# Substitutions in an antibody Fv against a bacterial GTP-binding protein

The target was a bacterial GTP-binding protein, possibly a single domain of it: MHIDDHSLCNDFPQQRELILRLINGNEEFARIAEAYTRIDIEIHALEVDESPIGDDSMHQLKHQRSLLKDGLYERMMAAE

The starting Fv, with heavy (H:) and light (L:) chains each numbered sequentially, was: VH: EVKLQESGPSLVKPSQTLSLTCSVTGDSLFSDYWSWIRQFPGNRLEYMGFVFIDGSAYYNPSLKSRISITRDTSKNQYYLDLNSVTTEDTAVYYCANGFLDYWGQGTTVTVSS VL: DIELTQSPATLSVTPGNSVSISCRASQSLLSYNGIQVLFWYQQKSHESPRLLIKYASILESGIPSRFSGSGSGTDFTLSINSVETEDLAVYFCQQSLRLPKTFGGGTKLEIK

Predicted complex (target, then binder):
């Protein structure tokens, strides 16, 4: 079981079966999905504690998360 | 892959400032921030804080008034300053990436008169 | 701070037997996305900690399959099937759900 399926399934609830298939059958997809989940968790921890980092750095982290999410979505659409 | 190496004095006198350097080589996909962790005699680990690539920092509230974590991105080096040390600050000091999956080898610092 | 309590503090085992190490958190480690933000590390003598298990149950790359993790909420377990002599180490749990990140007190695994 990959940790990434929970975070992605929340973002793409109608594609749960596709996400699980890709995580288990595609090493690159699984690696990108884990990276997305890791950065998402760190962003949440920072936000809960009224983040000490600057607005530009927080924006950069959120941008990186968005790029990973977009990459996962593109791969999902290509596999459908 | 990332490699981290701590350096600095192994002996510091009480009331002085402990200053350590973390030198980072290599790259990883998520090298956004760098942490300091220390390990006391008896194995207890304490997360000290981090510095983000833009210089923003988080400090464990237990150390907030005494700790400073800074960086020099041109040297790919990250610095720990701990002020007003006591013998209770004797520990092995580690640097690590923000996800704590890459750790340095650690450097032992003894605070003694 | 989220406190992590490990038990037992010390554990002795004959090679080939299996062991379990417990980590209890003072509050749930379940993230809003349903992920258990709990990690396990191994530290051999004179070495830095080495990541074993991510997010309670995910084996880190390069770690032997005899290691596994389980649990949820506040109760987590590291299991070592068929312990080998090289497994002599101190084991730590660690949480990253809330800052500051915190560690358990460690469990020393001794080999008989």

All structures and binding effects described here were computed, and none was measured.

## H:F52I, L:Y32E and L:N33G

The H:F52I/L:Y32E/L:N33G candidate was predicted to bind less strongly than the starting design, which remained the baseline. H:F52 had rested against target I53, S57 and L61, while L:Y32 and L:N33 hydrogen-bonded to target D40. No reliable pose emerged, so repulsion between the new glutamate and target D40 was only a possibility.

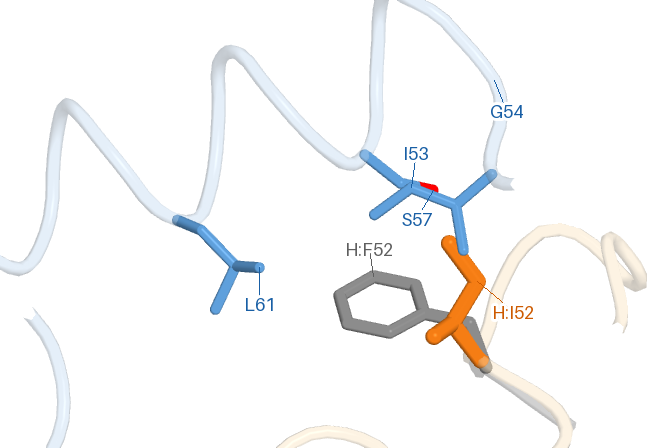
H:F52I overlaid on the baseline pose, with the old side chain gray, the new one orange, and target I53, S57 and L61 blue. In every panel, a dashed line is a polar contact in that particular model; the text follows the consensus of the predictions, so the two can differ.

## H:D32G, H:D54T and H:F99R

Predicted binding after H:D32G, H:D54T and H:F99R was far weaker. H:D32 had been peripheral, but H:D54 had hydrogen-bonded to target S57, and H:F99 had lain against target R38 and E42. Arginine may have repelled target R38, although the complex could not be modelled confidently.

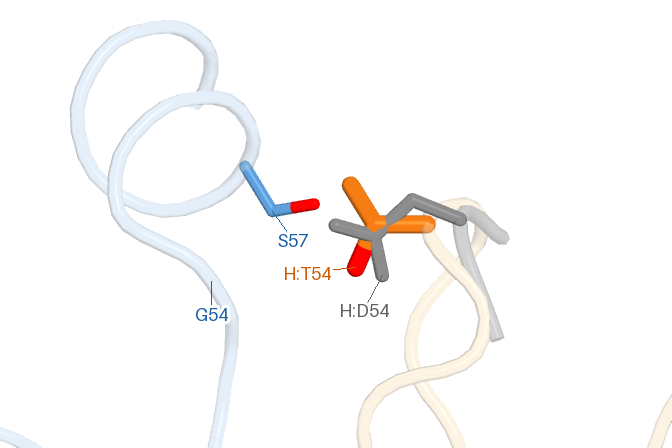
H:D54T overlaid on the baseline pose, beside target G54 and S57.

## H:Y33F, H:F52S and L:R98G

The H:Y33F/H:F52S/L:R98G candidate showed essentially unchanged predicted binding and was not kept. Lacking the hydroxyl, H:F33 exchanged a hydrogen bond to target E42 for packing against target L46, I53 and L61. Conversely, H:S52 traded packing for a hydrogen bond to target S57, while L:G98 lost contact with target V48. Gains and losses plausibly cancelled.

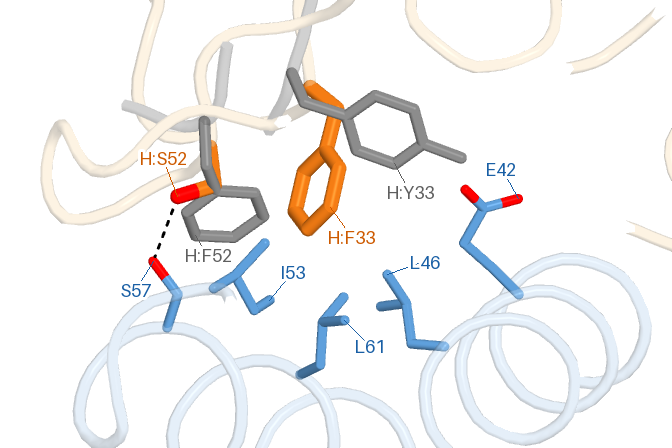
H:Y33F and H:F52S with target E42, L46, I53, S57 and L61.

## L:V37L, L:Y55I and L:I58L

With L:V37L, L:Y55I and L:I58L, the Fv was expected to bind less strongly than the baseline. The original residues had together covered target I3 and I41. All the replacements were hydrophobic, suggesting that shape mattered here, though no dependable pose supported that inference.

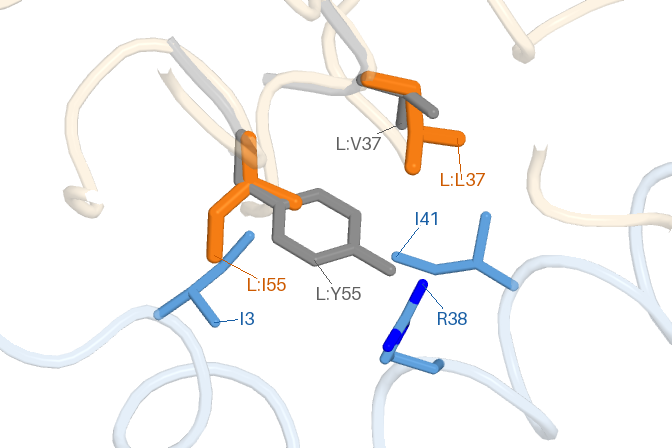
L:Y55I and L:V37L overlaid on the baseline pose, near target I3, R38 and I41.

## H:F30L and H:F99E

Computed binding after H:F30L and H:F99E was about the same, so the baseline stayed. The smaller H:L30 gave up contacts with target A35, I39 and L68. H:E99 left target E42 but formed a salt bridge with target R38, which may have compensated.

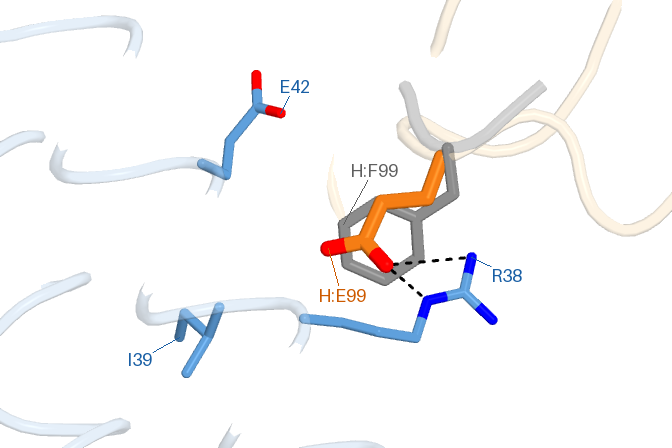
H:F99E with target R38, I39 and E42.

## H:S56Q, H:Y58T and L:N33G

The H:S56Q/H:Y58T/L:N33G candidate showed much poorer predicted binding. H:S56 had touched target I53, H:Y58 had lacked a consistent partner, and L:N33 had hydrogen-bonded to target D40. Glycine removed that amide and glutamine added bulk, but without a trustworthy pose the cause remained open.

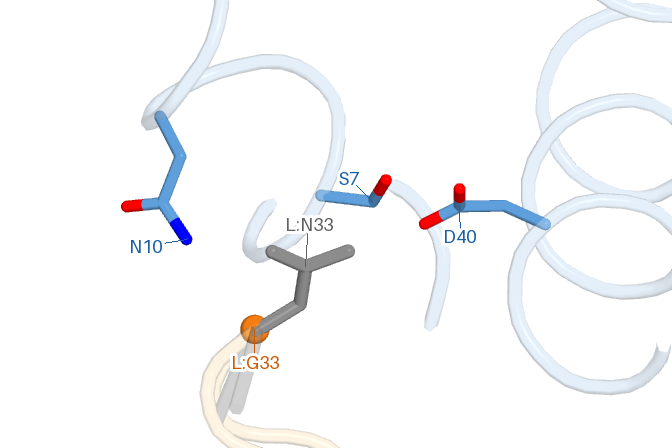
L:N33G overlaid on the baseline pose, near target S7, N10 and D40.

## H:D32M and H:Y33K

The H:D32M/H:Y33K candidate was predicted to bind about as strongly as the baseline and was set aside. H:M32 packed against target Q60 and Q64, where aspartate had made little contact. H:K33 replaced a hydrogen bond to target E42 with a salt bridge, and L:R98 paired with target D49. However, L:K54 approached the likewise positive target R38, perhaps offsetting these gains.

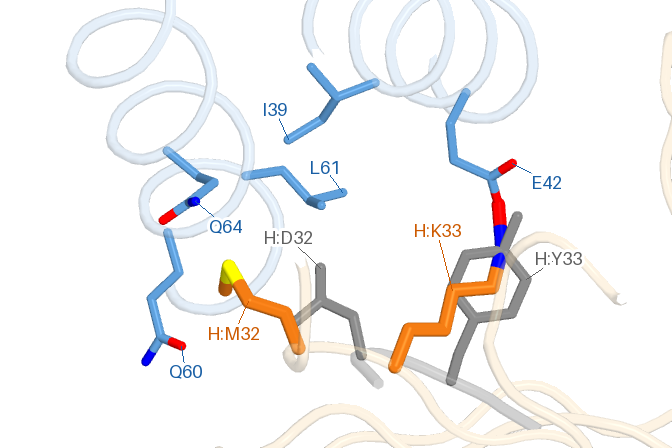
H:D32M and H:Y33K with target E42, Q60 and Q64.

## H:F52Y, L:N33H and L:K101S

Modelled binding after H:F52Y, L:N33H and L:K101S was weaker. Serine could not reproduce the salt bridge from L:K101 to target E42, and the other substitutions enlarged side chains facing target L61 and D40. The pose was too uncertain to show what replaced these contacts.

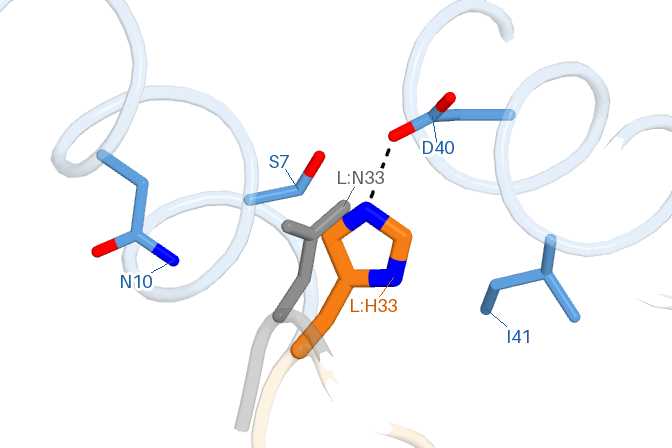
L:N33H with target S7, N10, D40 and I41.

## H:A57T, H:G98L and L:I35L

The H:A57T/H:G98L/L:I35L candidate showed better predicted binding and became the baseline. In CDR-H3, H:L98 packed against target E42, which glycine had only grazed. H:T57 brushed target P52 and I53, and L:L35 preserved contacts with target I3 and I41.

Elsewhere, H:F30 reached target Q64, H:F99 reached target I39, and L:N33 gained a backbone hydrogen bond with target H6. Fuller packing probably outweighed the lost hydrogen bond between H:Y33 and target E42, though no substitution was tested alone.

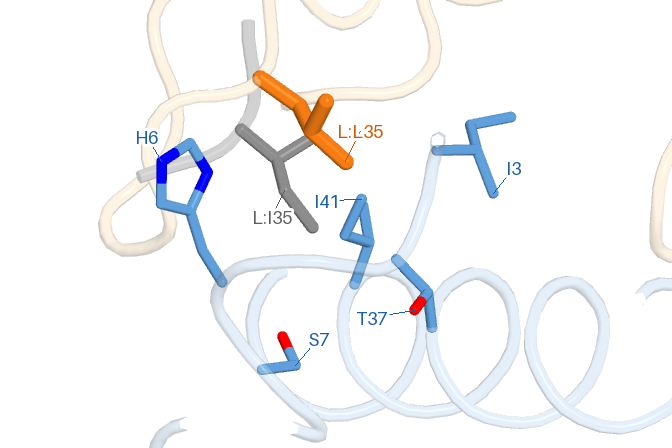
L:I35L with target I3, H6 and I41.

## H:F52L, L:L97V and L:L99A

Predicted binding after H:F52L, L:L97V and L:L99A was stronger, and all three were carried forward. H:L52 retained the ring's contacts with target S57, Q60 and L61, while L:V97 stayed marginal. L:A99 still met target L46, but exchanged a backbone hydrogen bond with target D49 for one to the main chain of target A45.

In CDR-H2, H:T57 gained a backbone hydrogen bond with target S57, although H:D54 lost its bond there and H:D32 lost one to target Q64. Smaller side chains may have let the loops settle better.

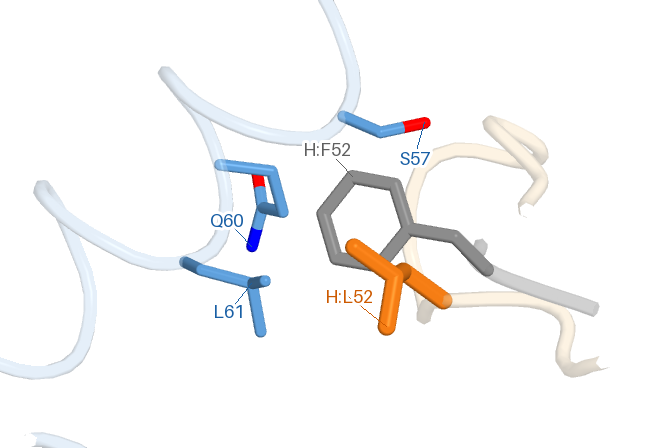
H:F52L with target S57, Q60 and L61.

## H:D54H, L:S96M and L:A99T

The H:D54H/L:S96M/L:A99T candidate was expected to bind less strongly than the baseline. H:H54 still touched target Q60, and L:M96 remained loosely engaged. L:T99 gained hydrogen bonds to target D49 and S51 but lost the main-chain bond to target A45. H:F50 also left target L46, and H:F99 left target E42. The new polar contacts apparently did not repay these losses.

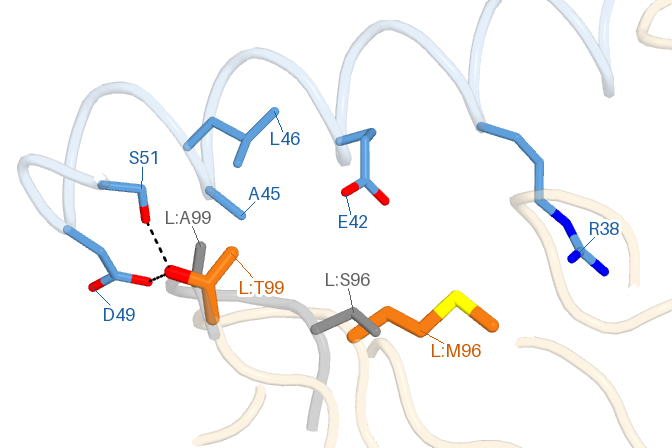
L:A99T and L:S96M with target R38, A45, L46, D49 and S51.

## H:D101Y, L:Y55A and L:R98P

Computed binding after H:D101Y, L:Y55A and L:R98P was far weaker. H:D101 and L:R98 had formed salt bridges with target R38 and D49, respectively, and L:Y55 had covered target I3 and I41. Removing both charges and that ring was a likely cause, though no credible pose was obtained.

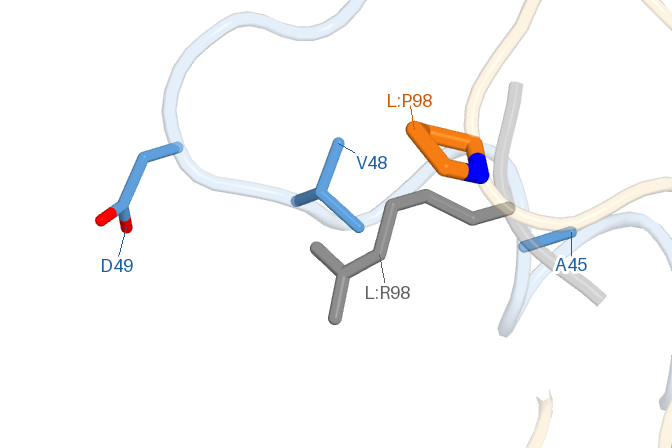
L:R98P with target A45, V48 and D49.

## L:G34D and L:V97G

The L:G34D/L:V97G candidate showed roughly unchanged predicted binding and was not adopted. L:D34 turned a glancing contact with target H6 into packing and a hydrogen bond, but L:N33 and L:L35 lost their own interactions with that histidine, suggesting an even exchange. L:G97, like valine, only skimmed target A45.

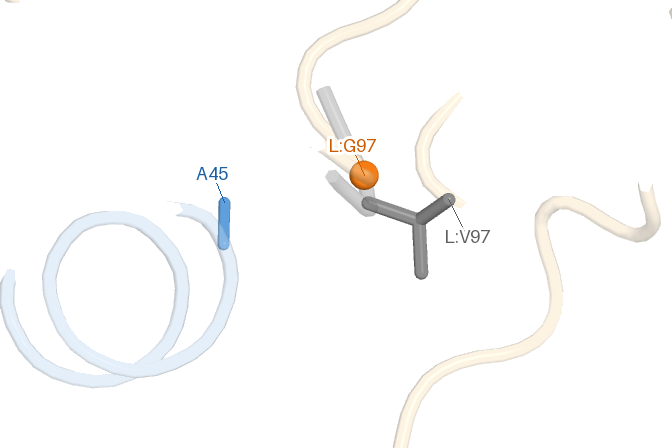
L:V97G with target A45.

## H:S56Y and H:F99D

With H:S56Y and H:F99D, the Fv was predicted to bind much less strongly than the baseline. H:Y56 stayed against target D56 and S57, but both it and H:T57 lost their hydrogen bonds to the latter. H:D99 gained a salt bridge with target R38 while surrendering packing on target I39 and E42, and the bridge from L:R98 to target D49 broke. Either substitution could have unsettled the interface.

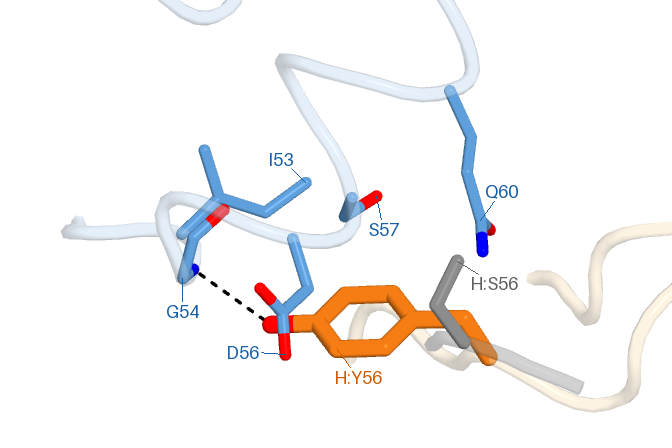
H:S56Y with target I53, D56, S57 and Q60.

## H:F30Y, L:V97L and L:A99L

The H:F30Y/L:V97L/L:A99L candidate showed poorer predicted binding. H:Y30 kept contacts with target A35 and L68, and L:L97 remained peripheral. L:L99 lost the main-chain bond to target A45, while H:T57 lost its bond to target S57. This fitted a preference for alanine at L:99 without isolating it.

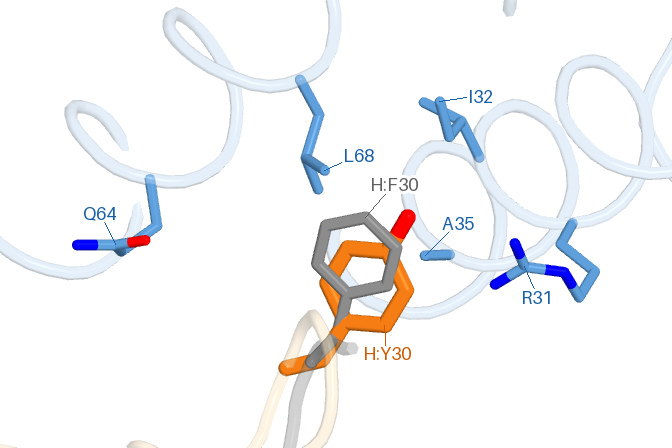
H:F30Y with target R31, A35, Q64 and L68.

## H:I53S and L:S96G

The H:I53S/L:S96G candidate was predicted to bind more strongly than the baseline and replaced it. H:S53 hydrogen-bonded to target Q60, which isoleucine had scarcely reached, so a small hydroxyl plausibly suited that amide better. L:G96, like serine, only brushed target I41 and A45, leaving any contribution from it unexplained.

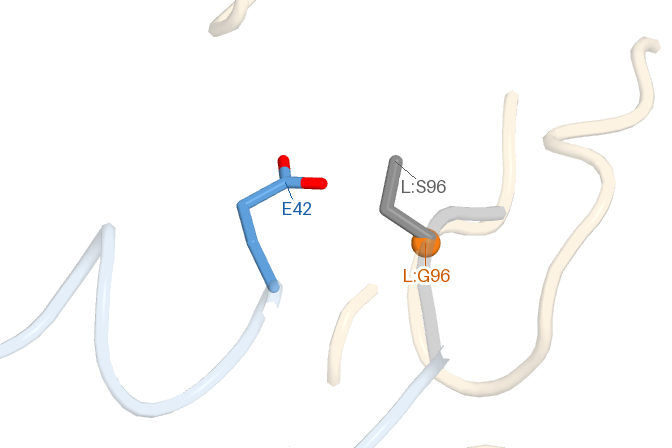
L:S96G with target E42.

## H:Y58Q, H:F99E and L:Y32T

Modelled binding after H:Y58Q, H:F99E and L:Y32T was weaker. H:Q58 maintained contact with target L46 and I53. H:E99 again paired with target R38, sacrificing packing on target I39 and E42. The shorter L:T32 lost the hydrogen bond to target D40 and most contact with target H44. Because H:F99E had been tolerated earlier, suspicion fell partly on L:Y32T, although the background differed.

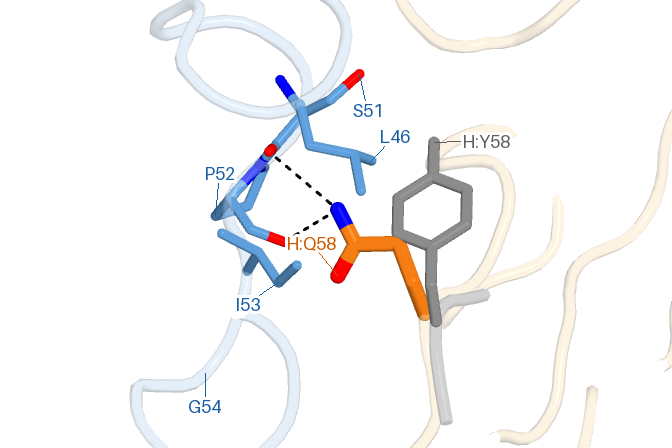
H:Y58Q with target L46, P52 and I53.

## The final design and the target's preferences

The best design combined H:F52L, H:I53S, H:A57T, H:G98L, L:I35L, L:S96G, L:L97V and L:L99A. It was predicted to bind far better than the start, with moderate confidence in its interface.

Its sequence was: VH: EVKLQESGPSLVKPSQTLSLTCSVTGDSLFSDYWSWIRQFPGNRLEYMGFVLSDGSTYYNPSLKSRISITRDTSKNQYYLDLNSVTTEDTAVYYCANLFLDYWGQGTTVTVSS VL: DIELTQSPATLSVTPGNSVSISCRASQSLLSYNGLQVLFWYQQKSHESPRLLIKYASILESGIPSRFSGSGSGTDFTLSINSVETEDLAVYFCQQGVRAPKTFGGGTKLEIK

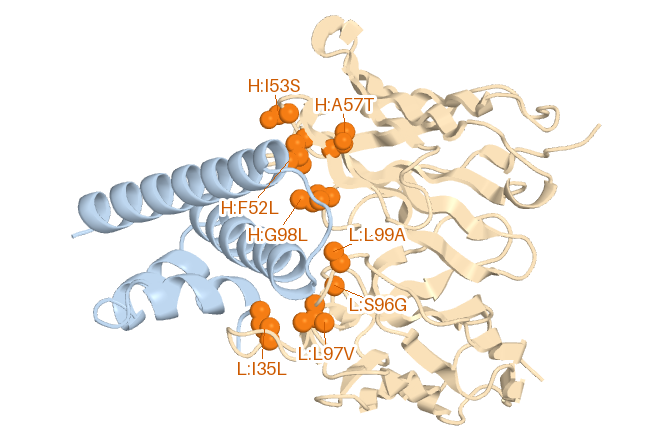
The final complex, with the target pale blue, the binder pale orange and the substituted side chains as orange spheres.

The predictions favored hydrophobic cover on the target's helices: H:L98 and H:F99 around target R38, I39 and E42, H:L52 against target L61, and L:L35, L:V37, L:Y55 and L:I58 over target I3 and I41. Complementary charges accompanied this packing, with H:D101, L:K54 and L:K101 facing target R38, E34 and E42, respectively. L:Y32 supplied a ring and a hydrogen bond at target D40.

They also favored small residues where the loops hydrogen-bonded to the target: H:S53 at Q60, H:S56 and H:T57 at S57, and L:A99 at A45.

The predictions argued against candidates that enlarged H:S56 or L:A99, removed the rings of L:Y32 or L:Y55, replaced L:N33, or neutralized H:D101 or L:K101. No candidate with a charge at H:99 improved predicted binding. Because substitutions always came in groups, each positional preference remained an inference.